# Designing a minibinder against succinate dehydrogenase

The target is succinate dehydrogenase from Paracoccaceae, possibly a single domain of it.

Target sequence: MRALVSIVALTGLCACQMSAPLQQSAEEAARGQAKTVVNTVVESKMPGLNAAPVTDCIIDNASMNEVFTIAKAAVTGIDDSTVSTVMDIAKRPDTVTCIAKNKLGLN

Starting binder sequence: GRKLRRMKRKFRRVLELPFKDPAEFMREMLSLVEEKRDVVIEENGGEGVSKQELKAELEELLEENKDVIEDQLRKFAN

Folding the sequences together gives this model.
């Protein structure tokens, strides 16, 4: 019986360490969801451009908080605030540079 | 070179024009970026230019015009 109590205590410590891998998995999932949302916005707002590299550049230049906010729109629906957030990132100098480098194959 | 200075002036002049929507602006800007690459290659005797040299030329061009680019894109964010 006392050996079972010790086993339970050790499993409690493992749970604390598992929260870091869950955070990384949540971030990866959020980027995937955000990529879908951003691609939709880019196709709507920038027709005639190749949306894939533009989307990638927007995600690459978004803060993690912005990524989570955008990803949430995949389940709540895309609204004007979602579009505004995506376009605010798109107009950043680093995002524009990323898009231009991609156009020339300079990645 | 003379062609590079002309391209720099053309880039700024064209980006200051009124654009109807952000897609039109981005398409024109990216077209001018490709034209800049072609001028850089031509000034190098038609031979390939290193990727690092092209990155530096592109970054300089965009940094010199970042205020115009941001102003144009801001008009479409509202």
């Amino acid at each position: 019986m006392r050996a079972l109590v010790s086993i339970v205590a050790l499993t409690g410590l493992c749970a604390c360490q598992m929260s870091a891998p869950l955070q990384q998995s949540a971030e990866e999932a959020a980027r995937g969801q955000a990529k879908t949302v951003v691609n939709t916005v880019v196709e709507s707002k920038m027709p005639g451009l190749n949306a894939a590299p533009v989307t990638d550049c927007i995600i690459d230049n978004a803060s993690m908080n912005e990524v989570f906010t955008i990803a949430k729109a995949a389940v709540t629906g895309i609204d004007d605030s979602t579009v505004s957030t995506v376009m605010d990132i798109a107009k950043r100098p680093d995002t524009v540079t990323c898009i231009a480098k991609n156009k020339l194959g300079l990645n | 070179g003379r062609k590079l200075r002309r391209m720099k002036r053309k880039f700024r002049r064209v980006l200051e024009l009124p654009f109807k929507d952000p897609a039109e602006f981005m398409r024109e800007m990216l077209s001018l970026v490709e034209e800049k690459r072609d001028v850089v290659i031509e000034e190098n005797g038609g031979e390939g230019v290193s990727k690092q040299e092209l990155k530096a030329e592109l970054e300089e061009l965009l940094e010199e015009n970042k205020d115009v680019i941001e102003d144009q894109l801001r008009k479409f964010a509202n």

All structures and binding outcomes here are computational predictions, and none has been measured.

## Positions 55 and 23, and the periphery

Lys55Ala versus the starting binder, the first parent: the predicted advantage goes to the variant. Lys55, in helix 3, lies against target Leu106 and hydrogen-bonds to its backbone, whereas alanine only grazes target Lys101 and Leu106. Giving up that bond may be worthwhile because it also removes a positive charge near target Lys101. This design becomes the parent.

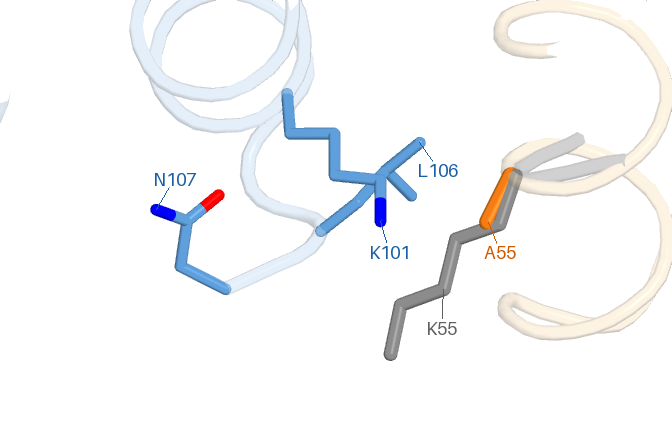
Lys55Ala beside target Lys101, Leu106 and Asn107, with the old side chain in gray, the new one in orange and target residues in blue. These views use one predicted model apiece and draw its polar contacts as dashes; a bond that most other predictions lack is treated as absent in the text.

The binder with Ala23Val is expected to bind about as avidly as the parent. Ala23, in helix 2, rests against target Met46 and Pro47 in a loop. Valine keeps only Met46, and binder Met26 loses its own contact with that residue. The extra bulk seems tolerated without adding anything, so alanine stays.

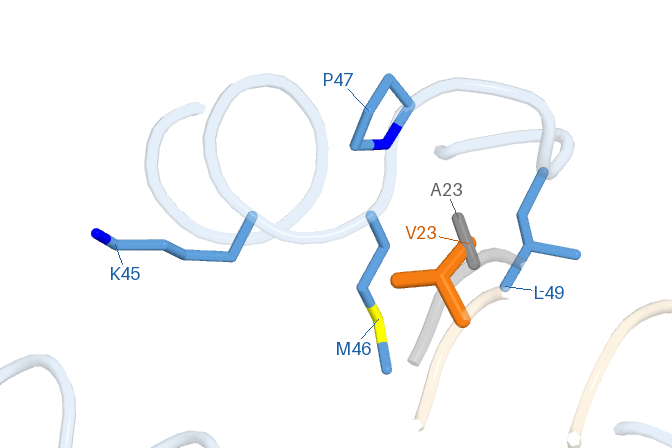
Ala23Val with target Lys45, Met46, Pro47 and Leu49.

Phe76Glu is predicted to come out behind the parent. Neither side chain holds a steady target contact from this loop near the binder's C terminus. Yet in helix 2, Met26 loses target Ile99 and Val33 loses target Ala100. The effect looks indirect, perhaps because the aromatic ring helps hold the binder in shape.

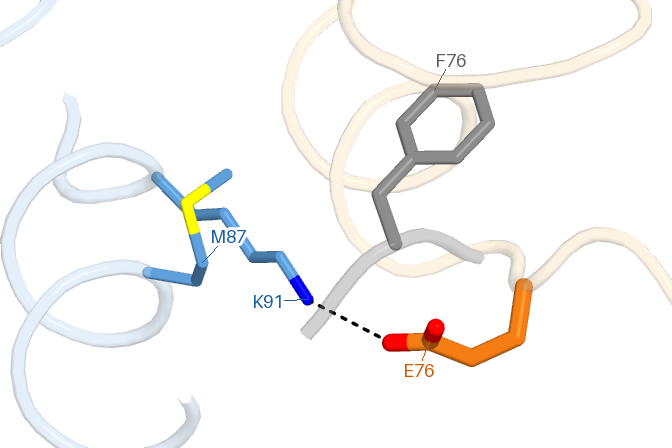
Phe76Glu with target Met87 and Lys91.

The Met7Phe variant keeps its predicted affinity. Position 7 is in helix 1 and makes no lasting contact with the target as either residue. Binder Leu54 picks up a contact with target Leu104, to no evident benefit, and the parent is unchanged.

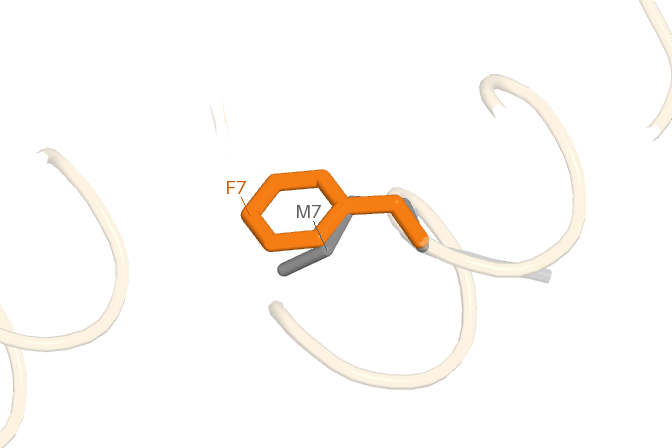
Met7Phe, with no target residue close enough to be drawn.

## The contact faces of helices 2 and 3

Ala23Gln + Leu58Tyr versus the parent: the parent has a large predicted advantage. In the parent, Ala23 meets target Met46 and Pro47, while Leu58 in helix 3 sits against target Ala100 and Lys101. The variant cannot be placed reliably on the target. Both substitutions put larger, more polar side chains into existing contacts, and either could be responsible.

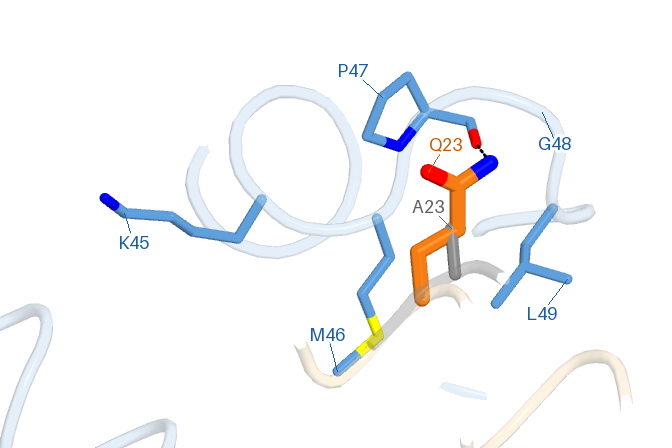
Ala23Gln with target Lys45, Met46, Pro47, Gly48 and Leu49.

The binder with Leu58Tyr + Leu62Phe is expected to bind far less avidly than the parent. These leucines lie a turn apart on helix 3, with Leu58 facing target Ala100 and Lys101 and Leu62 facing target Thr97. With both made aromatic, no dependable binding arrangement emerges. Rigid rings may be too bulky between closely apposed helices, though their separate effects are unknown.

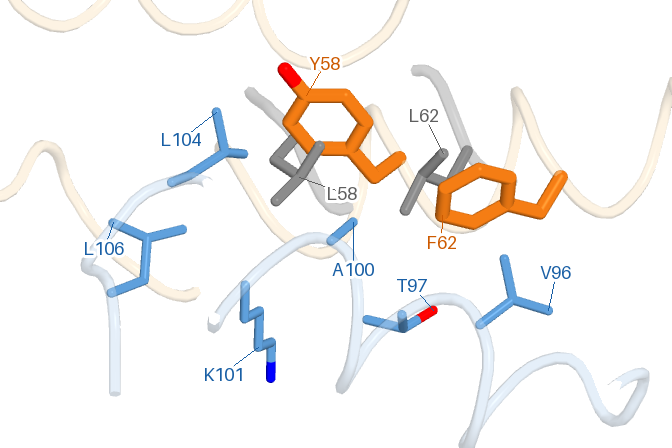
Leu58Tyr + Leu62Phe with target Val96, Thr97, Ala100, Lys101, Leu104 and Leu106.

Ala55Ile should come out level with the parent in predicted binding. Isoleucine makes a fuller contact with target Leu106 than alanine does, and binder Lys51 gains a hydrogen bond to the backbone of target Asn107. Since a small and a large uncharged residue do equally well, the earlier gain plausibly came from removing lysine. Alanine is retained.

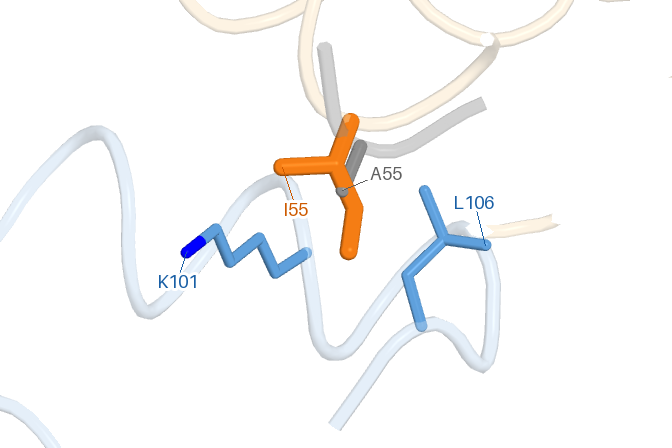
Ala55Ile with target Lys101 and Leu106.

The Ala23Ile variant loses predicted affinity. Like valine, isoleucine touches target Met46 but not Pro47, and binder Met26 loses Met46. This time binder Arg27 also loses its hydrogen bond to the backbone of target Pro47. One more carbon than valine may be enough to push the target loop away.

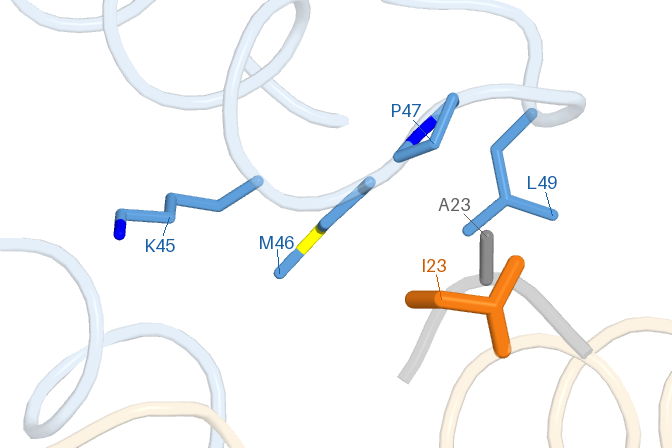
Ala23Ile with target Lys45, Met46, Pro47 and Leu49.

Met29Ala versus the parent: the prediction favors the parent by a wide margin. Met29 reaches from helix 2 to target Val96, and alanine is too short to maintain any target contact. The deletion probably leaves a gap in the hydrophobic center of the interface, and may also loosen the binder's own core.

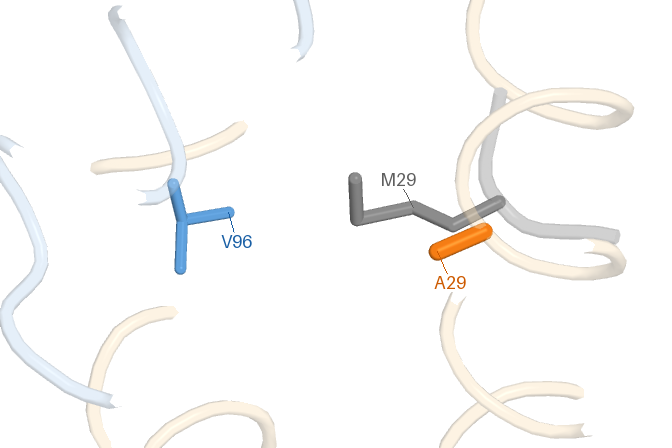
Met29Ala with target Val96.

## The binder's C-terminal end and the rim of the interface

The binder with Glu70Gln is expected to bind far more avidly than the parent. Glu70, late in helix 3, lies against target Pro93. Glutamine keeps that contact and adds a hydrogen bond to the backbone of target Lys91, although binder Ile69 loses target Val96. The two side chains are nearly the same shape, but an amide can donate a hydrogen bond to a backbone carbonyl and a charged carboxylate cannot, which likely explains the gain. This design becomes the parent.

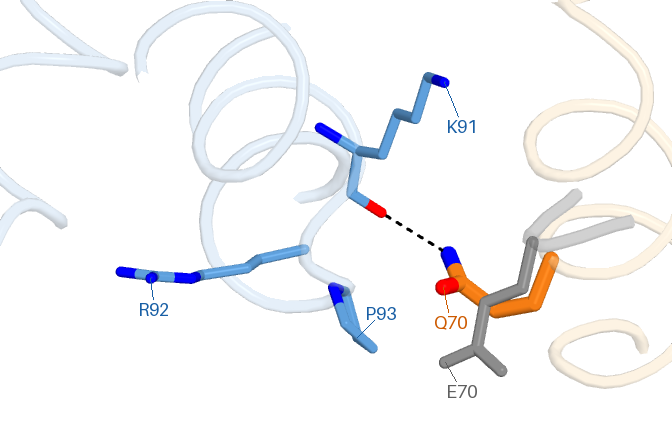
Glu70Gln with target Lys91, Arg92 and Pro93.

Arg37Gly + Asn78His is predicted to finish far behind the parent. Arg37, in helix 2, covers target Leu104. Asn78, the binder's terminal residue, nestles against target Ser84 and Met87 and hydrogen-bonds to target Asp88 and Lys91. The variant has no trustworthy modelled position on the target. Glycine removes a side chain and tends to destabilize helices, while histidine changes the hydrogen-bonding geometry, so both may contribute.

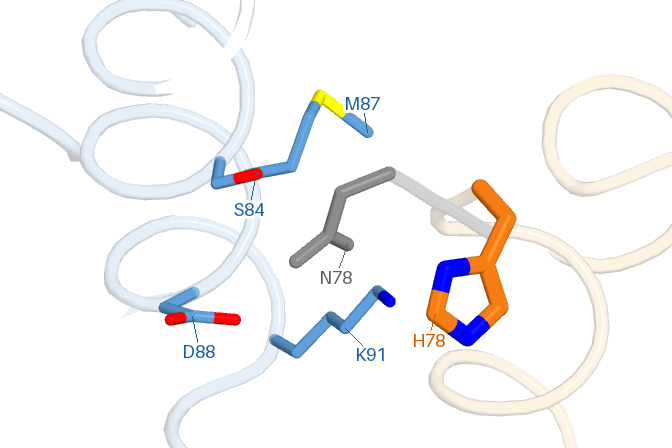
Asn78His, with the variant laid onto the parent's pose, beside target Ser84, Met87, Asp88 and Lys91.

The Ala55Pro + Leu58Tyr variant loses a great deal of predicted affinity. The parent's light touch at position 55 and the Leu58 contacts with target Ala100 and Lys101 give way to an uncertain docking. Proline lacks the backbone NH needed within a helix and could distort helix 3. Leu58Tyr has now appeared in three designs with large predicted losses, which makes it suspect, but never on its own.

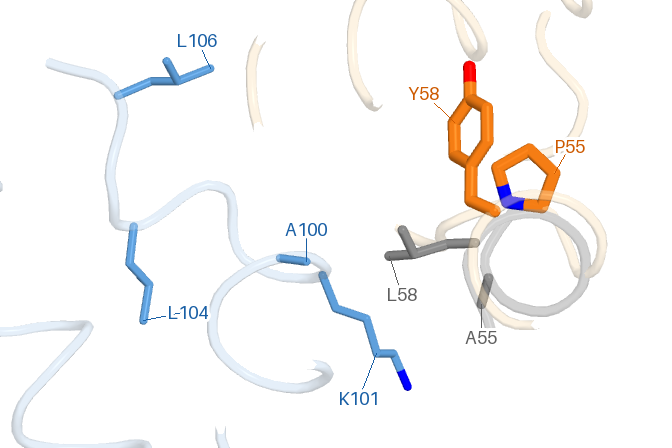
Ala55Pro + Leu58Tyr with target Ala100, Lys101, Leu104 and Leu106.

Ala23Thr + Ala77Pro versus the parent: the predicted advantage goes to the variant. In this parent Ala23 touches only target Met46. Threonine instead contacts target Gly48 and hydrogen-bonds to the backbone of target Pro47, a bond that binder Arg27 gives up. It is about the size of the tolerated valine, but carries a hydroxyl suited to exposed loop backbone.

In the binder's tail, Ala77 has no steady target contact, and proline just brushes target Lys45 and Lys91. Its neighbor Asn78 gains hydrogen bonds to target Lys45 and Ser84, perhaps because proline stiffens the tail in a useful shape. Neither substitution can be credited alone, and both pass into the new parent.

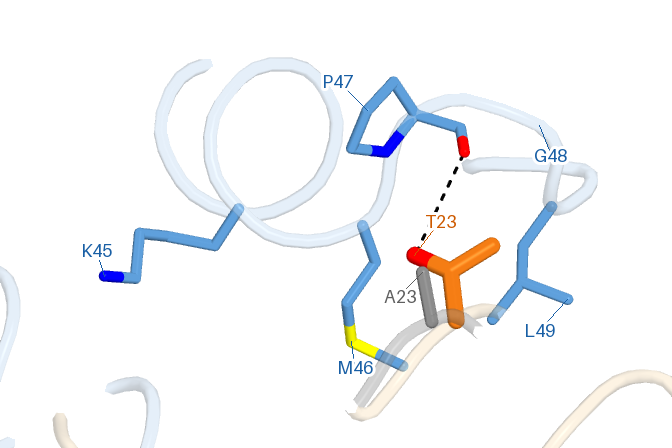
Ala23Thr with target Lys45, Met46, Pro47, Gly48 and Leu49.

The binder with Arg37Tyr is expected to bind less avidly than the parent. Tyrosine still contacts target Leu104, and binder Glu34 even gains a salt bridge with target Lys103 and a contact with Leu104. However, binder Val33 loses target Ala100. The ring may shift helix 2, trading central packing for contacts at the edge, though the contacts alone do not settle the cause.

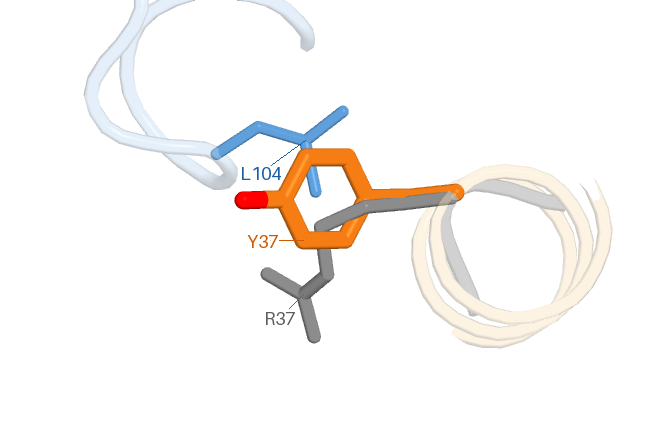
Arg37Tyr with target Leu104.

Leu73Phe + Asn78His should come out behind the parent in predicted binding. At the end of helix 3, phenylalanine keeps the contact with target Lys91 and reaches target Val96, but the backbone hydrogen bond from position 73 to Lys91 disappears. Histidine only skims target Met87 and Lys91, without any of asparagine's hydrogen bonds. Binder Phe76 also loses its backbone bond to Lys91, and Thr23 loses target Gly48. The tail appears to come loose, though the blame cannot be divided between the substitutions.

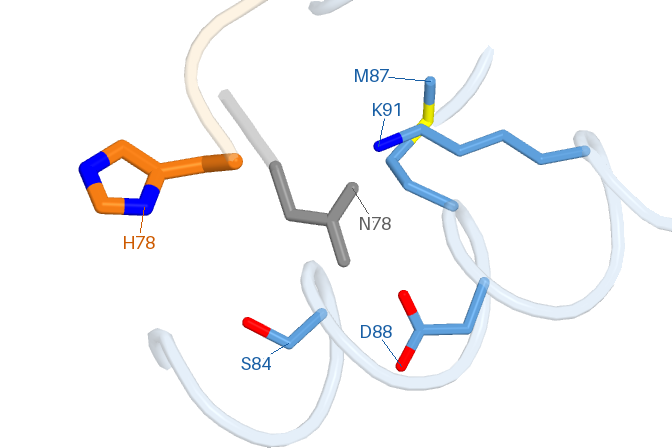
Asn78His with target Ser84, Met87, Asp88 and Lys91.

## Side chains along the helices and in the tail

The Glu59Arg variant keeps its predicted affinity. Glu59, in helix 3, lies against target Lys101 and forms a salt bridge with it, whereas arginine places a like charge nearby. The tie suggests that this bridge contributes little, perhaps because water screens it. It also makes charge repulsion a less certain explanation for the result at position 55. Glutamate stays.

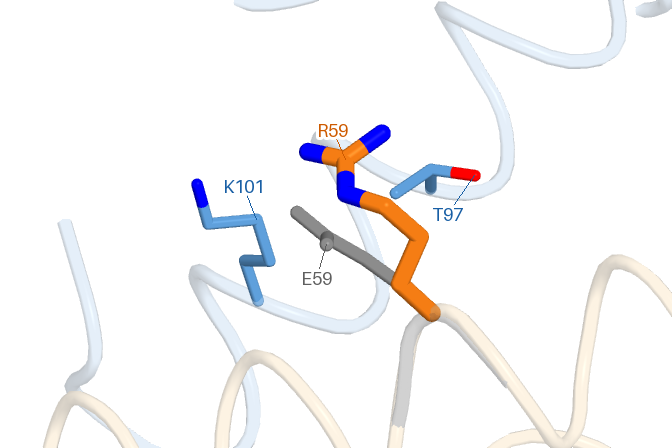
Glu59Arg with target Thr97 and Lys101.

Met29Phe versus the parent: a predicted tie. Phenylalanine keeps target Val96 and adds target Ala100, but binder Thr23, Arg27 and Leu30 lose target Gly48, Leu49 and Ala100, respectively. Taken with the alanine result, this suggests that position 29 needs hydrophobic bulk, and that a ring displaces about as much as it adds. Methionine is retained.

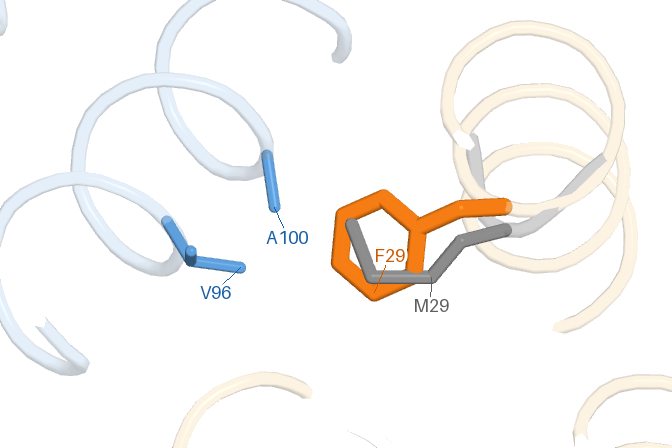
Met29Phe with target Val96 and Ala100.

The binder with Arg27His is expected to bind as avidly as the parent. Arg27, in helix 2, rests against target Leu49. Histidine preserves that contact, touches target Gly48 and hydrogen-bonds to its backbone. A bond at the rim may merely replace one with water, and the substitution is not carried forward.

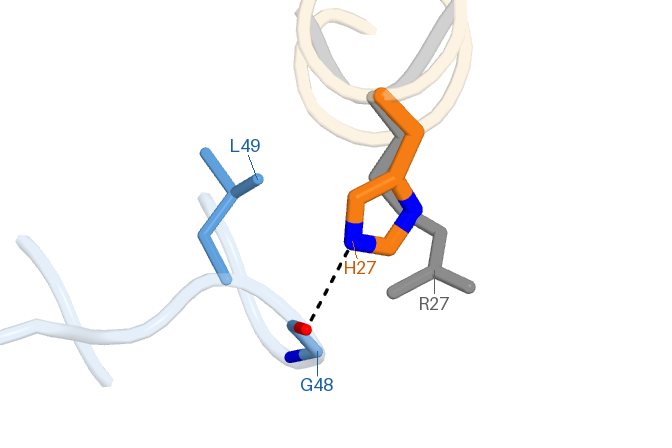
Arg27His with target Gly48 and Leu49.

Asn78Gln is predicted to fall behind the parent. Asparagine hydrogen-bonds to target Ser84, Asp88 and Lys91, contacts target Met87, and bonds through its own backbone to target Lys45. Glutamine retains only a contact with Ser84 and the bond to Asp88. It offers the same amide one methylene farther out, so this site appears to depend on exact reach.

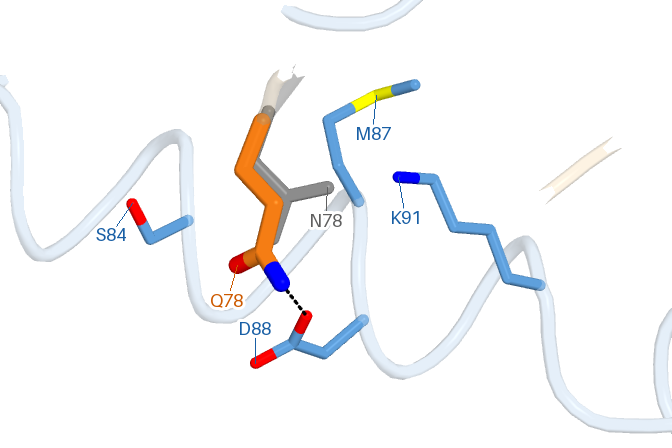
Asn78Gln with target Ser84, Met87, Asp88 and Lys91.

## The resulting interface

The best design overall carries Ala23Thr + Lys55Ala + Glu70Gln + Ala77Pro. It is predicted to bind far better than the starting binder, and its interface is modelled with confidence.

Final binder sequence: GRKLRRMKRKFRRVLELPFKDPTEFMREMLSLVEEKRDVVIEENGGEGVSKQELAAELEELLEENKDVIQDQLRKFPN

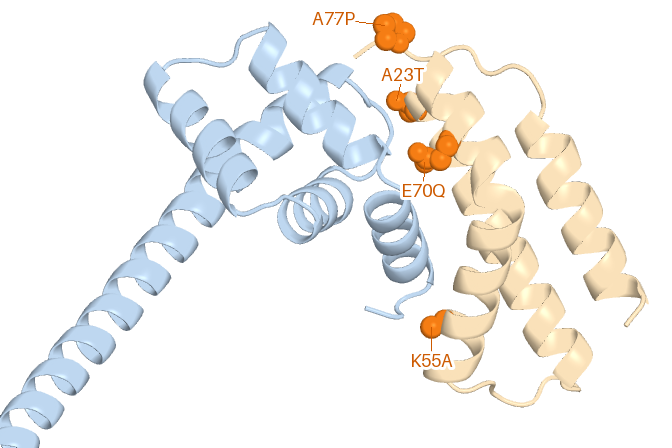
The whole final complex, with the target in pale blue, the binder in pale orange and the side chains that differ from the start as orange spheres.

The predictions favor a hydrophobic center against the target helix bearing Val96, Ile99, Ala100 and Leu104. Binder Met26, Met29, Leu30 and Val33 supply it from helix 2, with Leu58 and Leu62 alongside from helix 3. Position 29 needs a large nonpolar side chain, either methionine or phenylalanine. Leucine is the safer choice at 58 and 62, although aromatics there appear only in paired substitutions.

Around that center, the predictions favor precisely placed, neutral hydrogen-bonding groups. Glutamine at binder position 70 reaches the backbone of target Lys91, and asparagine at 78 fits among target Ser84, Asp88 and Lys91. Position 23 suits a compact residue beside the target's Pro47 loop, with threonine favored in combination with Pro77. Position 55 does well with alanine or isoleucine, while positions 7, 27 and 59 tolerate the replacements tried.

The predictions argue against shrinking Met29, lengthening Asn78, or placing isoleucine at 23, tyrosine at 37, lysine at 55 or glutamate at 70 or 76. Glycine or proline within the contact helices also looks risky, though neither is isolated here.